User: The binder covers a mostly helical surface of an IS110 family transposase from Actinomycetes, where aromatic and aliphatic side chains lie among arginines and histidines.

Target: PGGEIYLSFPGLGNRLAARIAGEIGDHIEQFNSPNALQCYAGTAPVTRRSGRSELVVARRLAHNRYLGAAVHQWAFCSLRRSRWARAFYDTKIANGKSHHSALRALANRWLEILWHCLTHTVRYDETVHIRNLHTQPAA

Starting 64-residue minibinder: MTKEEKREIKEAFFKGLVEAQDEFVKAGKSEKEEELFLDLVDEAFDLGAKVYAAYAGEEEDDFF

This is the structural model for those sequences.
Amino acid sequence: PGGEIYLSFPGLGNRLAARIAGEIGDHIEQFNSPNALQCYAGTAPVTRRSGRSELVVARRLAHNRYLGAAVHQWAFCSLRRSRWARAFYDTKIANGKSHHSALRALANRWLEILWHCLTHTVRYDETVHIRNLHTQPAA
Amino acid sequence: MTKEEKREIKEAFFKGLVEAQDEFVKAGKSEKEEELFLDLVDEAFDLGAKVYAAYAGEEEDDFF
């Protein structure tokens, strides 16, 4: 039902889109926020409480590992298809992040955008996305 | 295997794959060649996770 939305994203071919759609399911409303979807995929930072410490990021928390793997691959594939995605990735690398971490951060951002597109039943549009990044007024 | 060595294995894979994709783009490959590349990417990610699990003594999902 939403297959055309998935296929509108850079780096999402038929097989990868089907994998991601299959793990998310037909009812995006079950995820009340982009963060809910991100946590389900395991791409969002995880805070572990230990007294006053909140800095541990771990892969030990329950998440959908198949979705996580697929969106990581999506982030990789998007690097050749999306100018902003490559810039996002390159910025992370320039700031000292590993290649793995940069891709995971990109995957996390793609899930946020995907959640919005699925929720509002709109296809992804790179021009609109770039415009939104640049529409913050100076005043 | 140390925590740092595990990270180095993972970094080598992802860095290498990104570099390979960049070279593919520079070569200006056809649509048919791009479809083959996407199939190979599927295989590379699956193999990478299995190799990481085997050598690092971790679960496959720790690769991602």

How do they fit together?

Advisor: Two binder helices lie across that surface, and a tail reaches its edge. All structures and binding changes here are computed, not measured. Each candidate adds mutations to the baseline, the best design up to that point.

User: I'm thinking about E11D/E59K for the binder. Worth it?

Advisor: Not for binding; no change is expected. The shorter D11 still sits against the target's S98 and H99, trading a hydrogen bond to the H99 side chain for one to the H100 backbone. Position 59 stays unengaged.

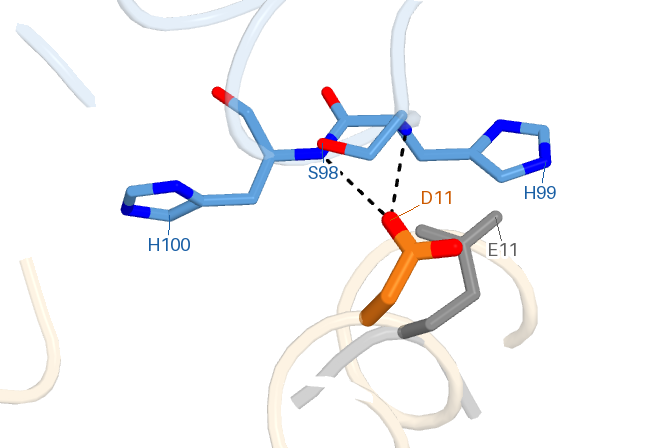
E11D beside S98, H99 and H100, with the old side chain gray, the new one orange and target residues blue. Only one of the repeated predictions is pictured each time, with dashes for its possible hydrogen bonds; the text goes by what most predictions agree on, which may be fewer bonds.

User: Is E11S/L17M/E34L/F45L stronger or weaker?

Advisor: Weaker, by prediction. S11 keeps only a hydrogen bond to the target's H99 backbone. L34 cannot form salt bridges with the target's R80 and R81, though binder E31 takes them over. M17 still meets target F76, but L45 loses it, so several losses may contribute.

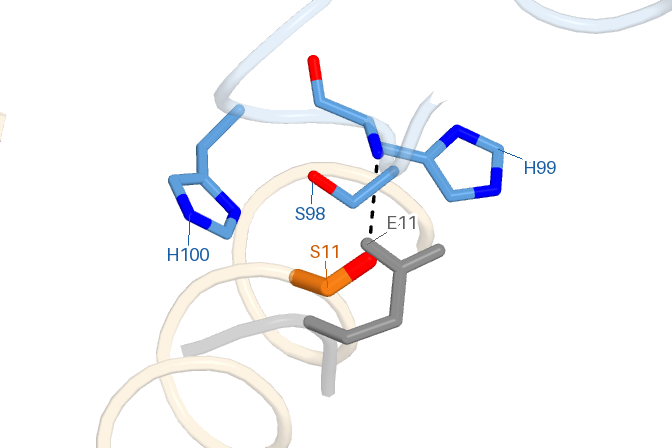
E11S with the target's S98, H99 and H100.

User: Should V25I/K32E/D46Q go into affinity maturation?

Advisor: No; it is predicted to undermine binding. I25 rests on the target's R80 as valine does, E32 has no partner, and Q46 only grazes target R19. Binder Q21 loses its hydrogen bond to R80, but the contacts offer no clear cause.

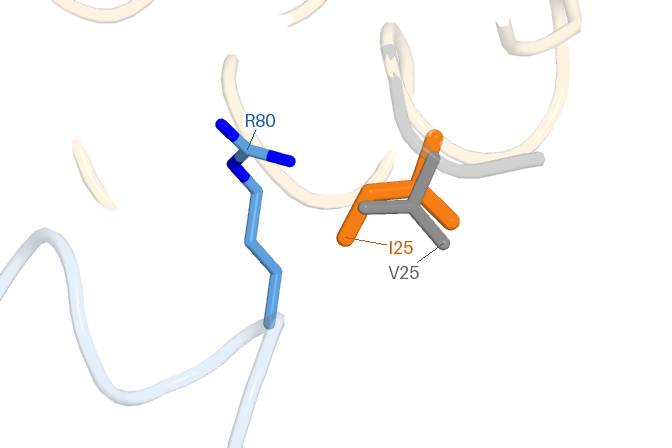
V25I beside the target's R80.

User: What is V18M/V41S likely to do?

Advisor: Diminish binding, the model suggests. M18 keeps valine's hydrophobic partners, the target's F76, L79 and Y89. S41 hydrogen-bonds to target Q73 but leaves F76, possibly a poor exchange for nonpolar contact.

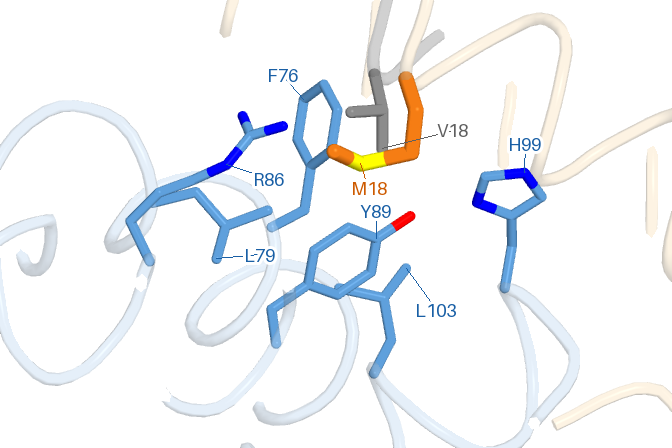
V18M among target residues including F76, L79 and Y89.

User: Is K10R/Q21E/F45M/D61N worth having?

Advisor: Probably not; predicted binding falls sharply, and the model cannot place the binder reliably. In the baseline, K10 meets the target's H100, D61 its R65, and F45 its Q73 and F76. Q21 donates a hydrogen bond to the F76 backbone, which a charged glutamate cannot do, though that is only one suspect.

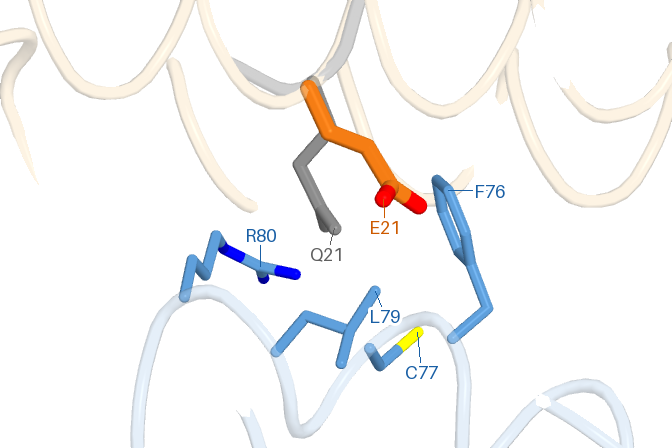
Q21E laid onto the baseline pose, near the target's F76, C77, L79 and R80.

User: Stronger or weaker for K10D/V18G/Q21K?

Advisor: Far weaker in the prediction, with no dependable binding arrangement. Glycine removes the side chain that meets the target's F76, L79 and Y89, and it favors helices poorly. K21 would bring positive charge near target R80, while D10 reverses the charge beside target H100. Any of these could matter.

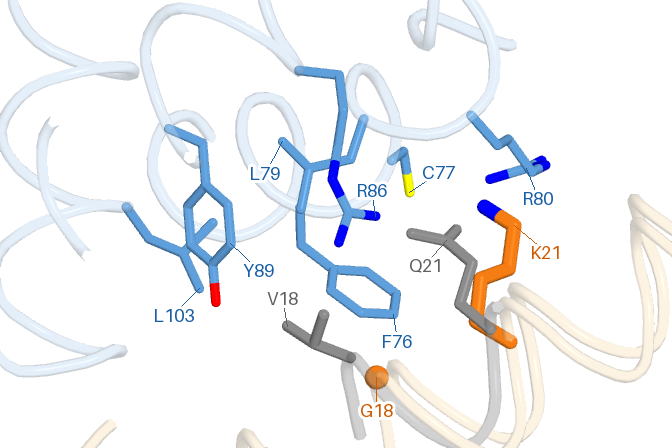
Q21K and V18G laid onto the baseline pose, with target residues including F76, L79, R80 and Y89.

User: Would you advance F14E/Q21L/L38R/D42Q?

Advisor: No; computed binding drops. E14 hydrogen-bonds to the target's H72 and H100 but puts a charge against its hydrophobic L103. L21 keeps nonpolar contact without glutamine's hydrogen bonds. R38 approaches the like-charged target R81, and Q42 gives up the salt bridge to target R15, which binder E43 picks up.

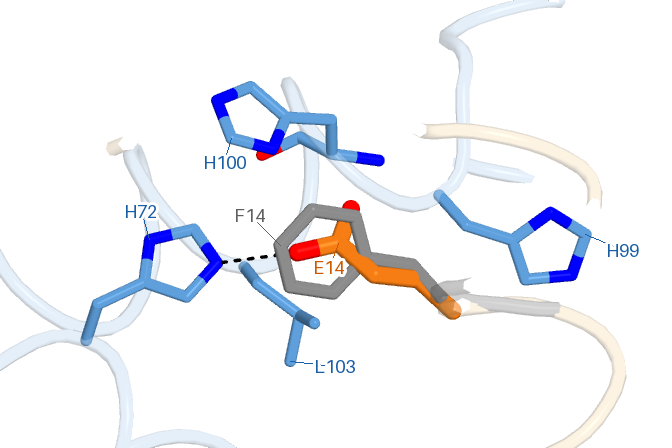
F14E among the target's H72, H99, H100 and L103.

User: What should I expect from F14M/K15I/L17D/L38F?

Advisor: Weaker predicted binding, in a different pose. M14 and I15 leave the target's H99 and merely brush its F76, D17 loses F76, and F38 lands on the target's R65 and Y66. Stripping the first helix of its aromatic ring and leucine plausibly loosens the original fit.

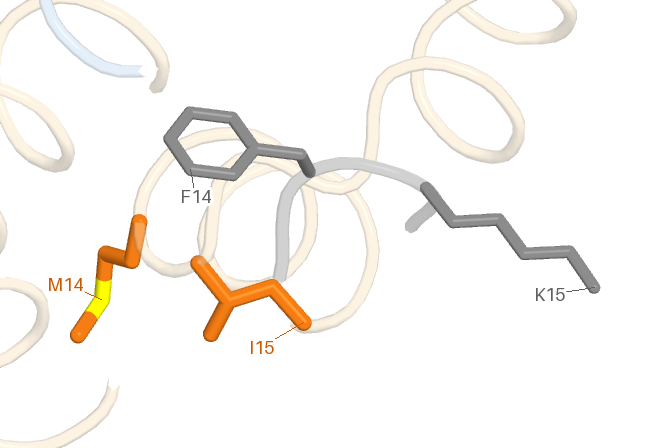
F14M and K15I, with the old binder laid onto the new pose and no target residue close enough to draw.

User: Is E11I/E34L worth a try?

Advisor: Probably not; a large loss is predicted, and no trustworthy pose emerges. The glutamates being replaced hydrogen-bond to the target's H99 and pair with its R80 and R81. An earlier candidate with L34 still docks, so that mutation alone seems an insufficient explanation.

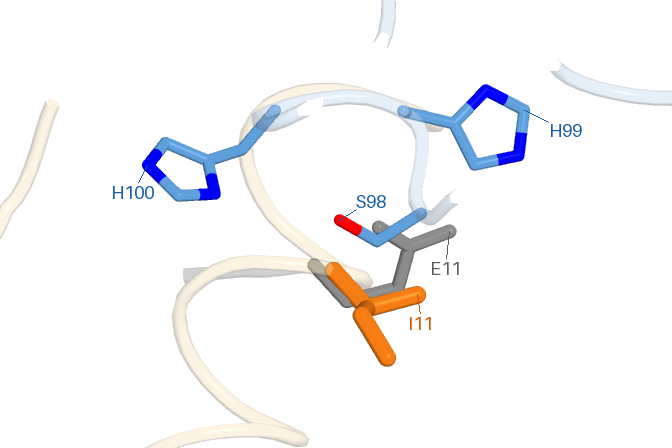
E11I with the target's S98, H99 and H100.

User: Which way does E11H/K15L/F64T go?

Advisor: Much weaker, according to the model, which leaves the binder's placement uncertain. E11 and K15 both contact the target's H99, while F64 lies against its A69 and H72. Disturbing both sites together may be too much.

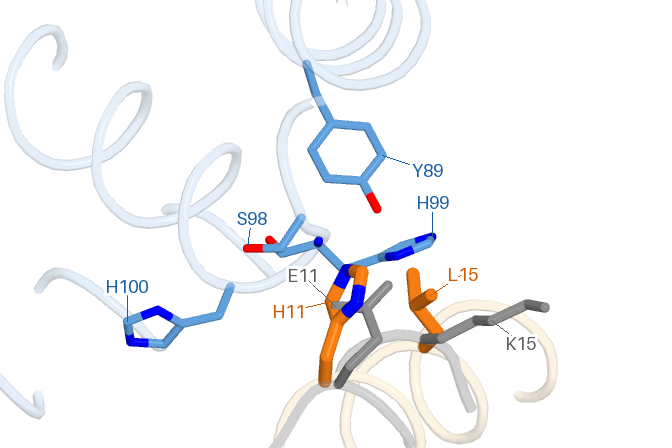
E11H and K15L laid onto the baseline pose, near the target's Y89, S98, H99 and H100.

User: Does E11V/V25F/D42N belong in the next round?

Advisor: It is optional; predicted binding is about unchanged. V11 only skims the target's S98, H99 and H100, and F25 stays on its R80. N42 swaps links to the target's R15 and Q73 for a hydrogen bond to R19. New contacts from binder F45, D61 and F64 may compensate, so an acid at 11 is not indispensable.

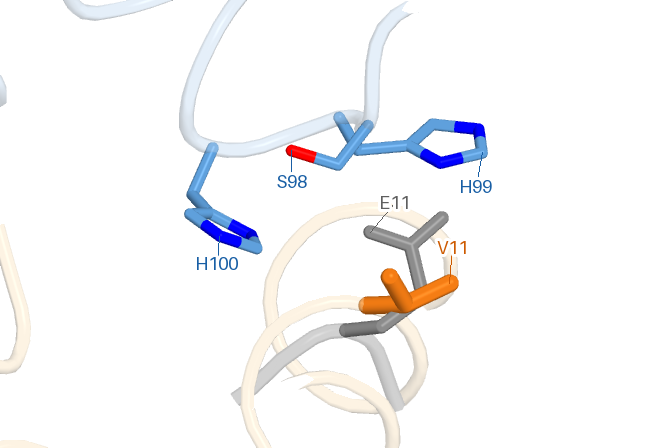
V11 replacing E11 near the target's S98, H99 and H100.

User: What is the likely effect of R7E/E11D/E43L?

Advisor: Enhanced binding is predicted, so this becomes the baseline. E7 just reaches the target's H100, D11 keeps the hydrogen bond to its H99 backbone, and L43 has no partner. Binder F45 adds contact with target H72. Removing an arginine near this basic surface may help, but no mutation is isolated.

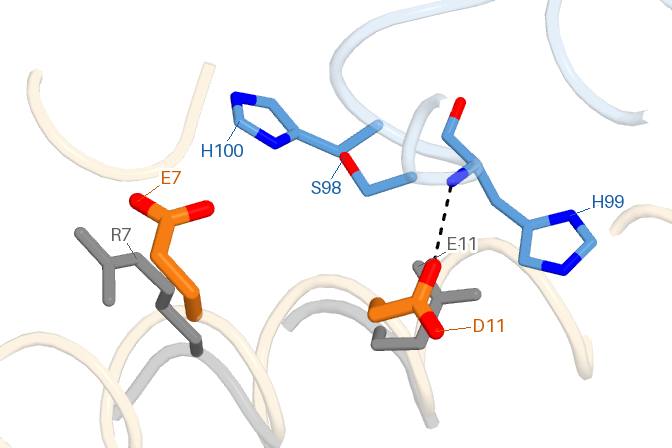
E11D and R7E near the target's S98, H99 and H100.

User: Is D11E/D61S worth adding to that?

Advisor: Not for binding, which is expected to stay level. E11 regains the hydrogen bond to the target's H99 side chain. S61 stays against target R65 but loses the hydrogen bonds D61 makes to R59 and H63 in this baseline. Neither mutation is kept here.

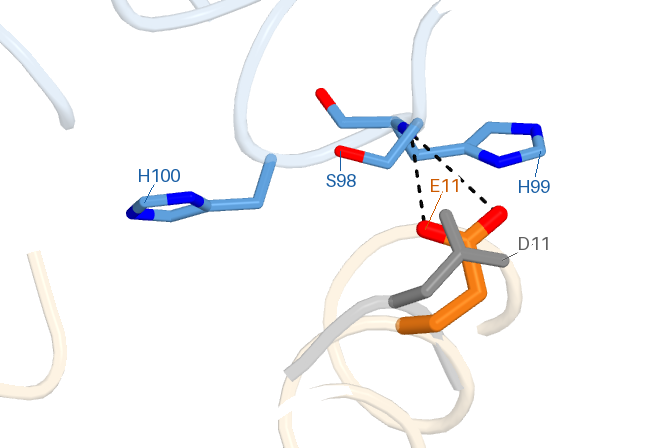
D11E beside the target's S98, H99 and H100.

User: Stronger or weaker with E34V/F37L/D42N/F64I?

Advisor: Much weaker, by prediction. V34 loses the salt bridges to the target's R80 and R81, and N42 those to its R15 and R19. L37 drops a faint R80 contact, and I64 keeps target H72 but loses A69. Neutralizing both acids may be costly, although binder E31 picks up R81.

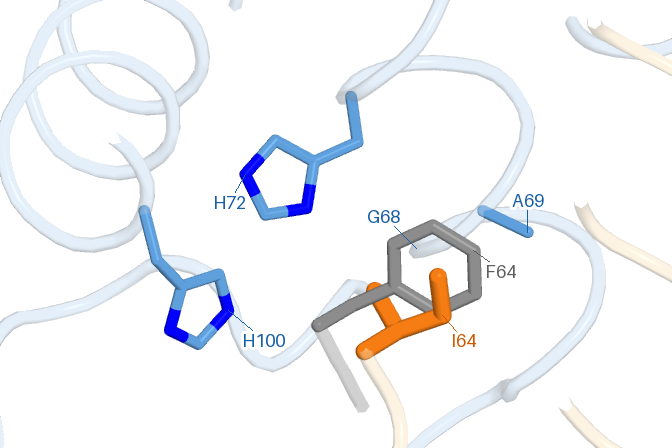
F64I near the target's G68, A69, H72 and H100.

User: Should K10R/Q21D/E34I/D42E move forward?

Advisor: No; modelled binding declines. R10 still touches the target's H100, and E42 keeps the bridges to its R15 and R19. D21 gains a salt bridge with target R80 but loses the hydrogen bond to the F76 backbone, while I34 forfeits its arginine pairings. Those losses may outweigh the gain.

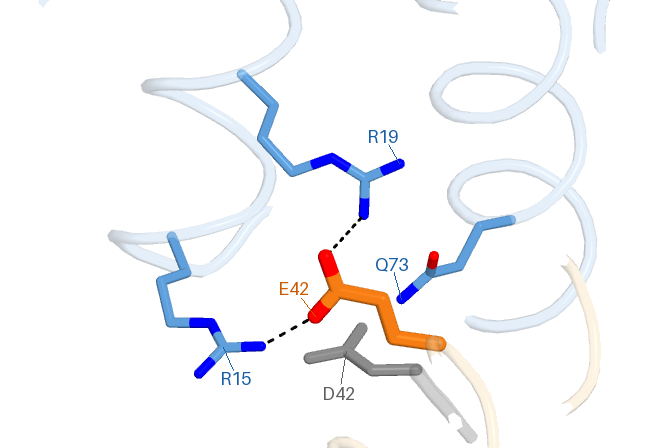
D42E with the target's R15, R19 and Q73.

User: What might D46E/D61S do?

Advisor: Improve binding, the prediction says, and both join the baseline. E46 has no lasting target contact, S61 again keeps only target R65, and binder E7 gains a hydrogen bond to target H100. Glutamate suits a helix better than aspartate, which might help, since D61S brings no gain when paired with D11E.

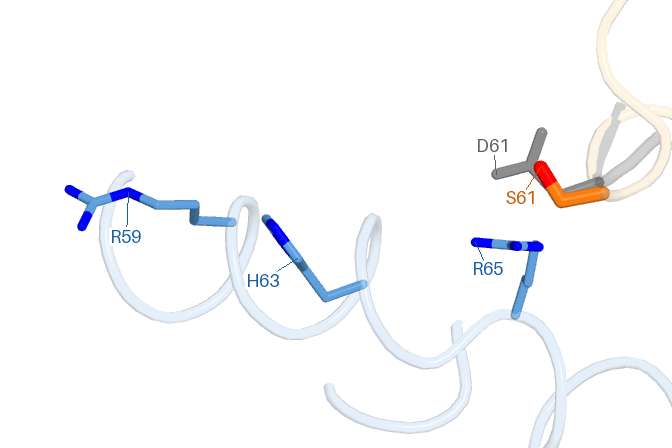
D61S near the target's R59, H63 and R65.

User: Is there anything to gain from E7K/F37L/F64Y?

Advisor: No change in binding is expected, so the baseline stands. K7 lets go of the target's H100, and L37 settles against its R80. Y64 preserves the ring contact with the target's A69 and H72 and adds backbone hydrogen bonds to H100 and R104. Gains and losses may cancel.

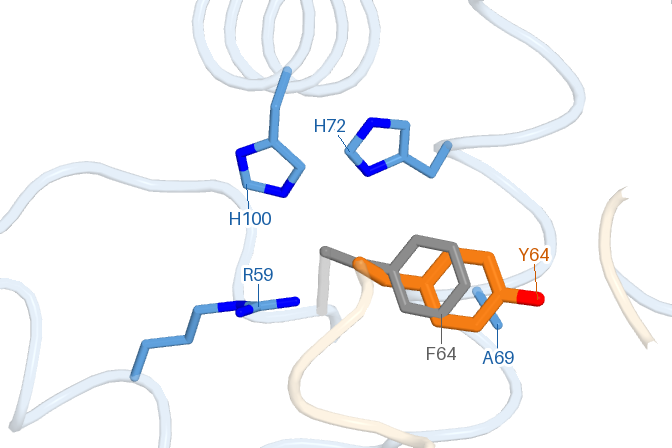
F64Y with the target's R59, A69, H72 and H100.

User: Is E23A/L36K/A49P/E59K stronger or weaker?

Advisor: Stronger, as computed, and it becomes the baseline. None of these positions holds a steady target contact before or after. Binder D11 gains a hydrogen bond to the target's H100 backbone, while binder E7 and F14 each give up an interaction. The contacts do not explain the improvement.

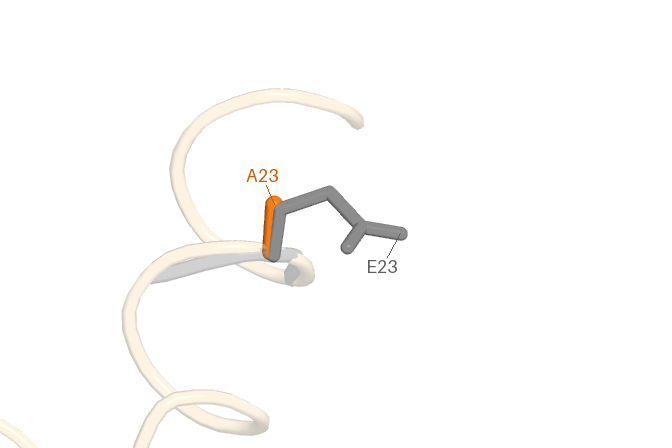
E23A, with no target residue close enough to draw.

User: Should K10E/D22P/V25T be included?

Advisor: No; predicted binding falls steeply. E10 sits closer against the target's H100, but P22 loses the salt bridge to its R86, and T25 hardly reaches R80. Proline may also distort the first helix, which would fit binder V18 leaving target L79 and Q21 losing its R80 hydrogen bond.

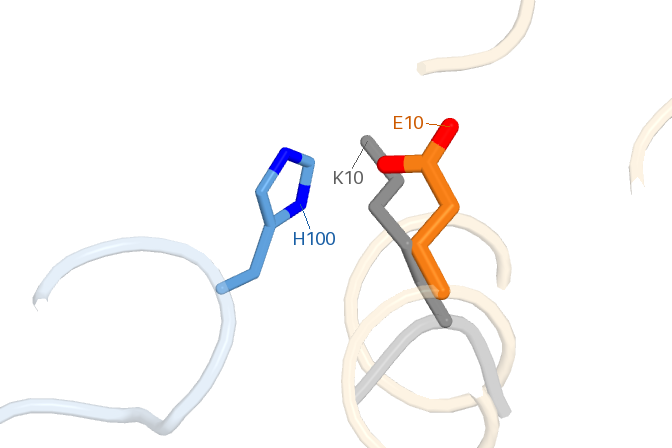
K10E beside the target's H100.

User: Which design comes out best overall?

Advisor: The one carrying R7E/E11D/E23A/L36K/E43L/D46E/A49P/E59K/D61S. Its predicted binding is far better than the start's, with a confidently modelled interface.

Final sequence: MTKEEKEEIKDAFFKGLVEAQDAFVKAGKSEKEEEKFLDLVDLAFELGPKVYAAYAGEKESDFF

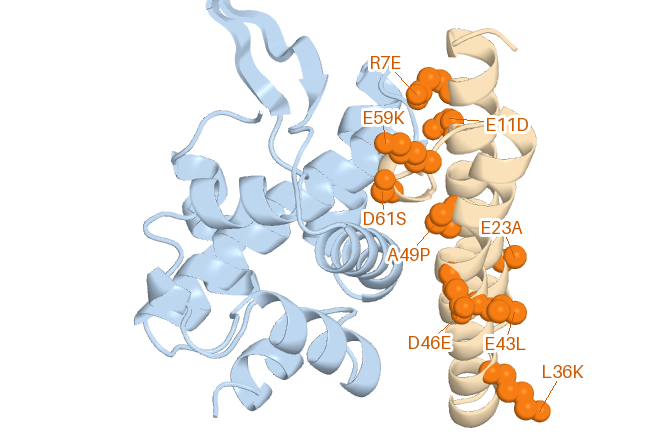
The final complex, with the target pale blue, the binder pale orange and side chains that differ from the start as orange spheres.

User: So what does this target want from a binder?

Advisor: The predictions favor a hydrophobic center. Binder L17, V18, V41 and F45 surround the target's F76, F14 meets its H99, H100 and L103, and an aromatic residue at 64 covers its A69 and H72. Binder Q21 hydrogen-bonds to the F76 backbone, with V25 nearby against target R80.

Around that center they favor acids facing the target's arginines: D22 for R86, E34 for R80 and R81, and D39 and D42 for R15. Aspartate or glutamate at 11 suits the target's H99 backbone, with some latitude.

They disfavor candidates that put polar residues or glycine in the hydrophobic center, replace Q21 or E34, or introduce proline at 22. The improving candidates leave the center intact and alter peripheral positions. Because mutations always come in groups, these preferences remain inferences.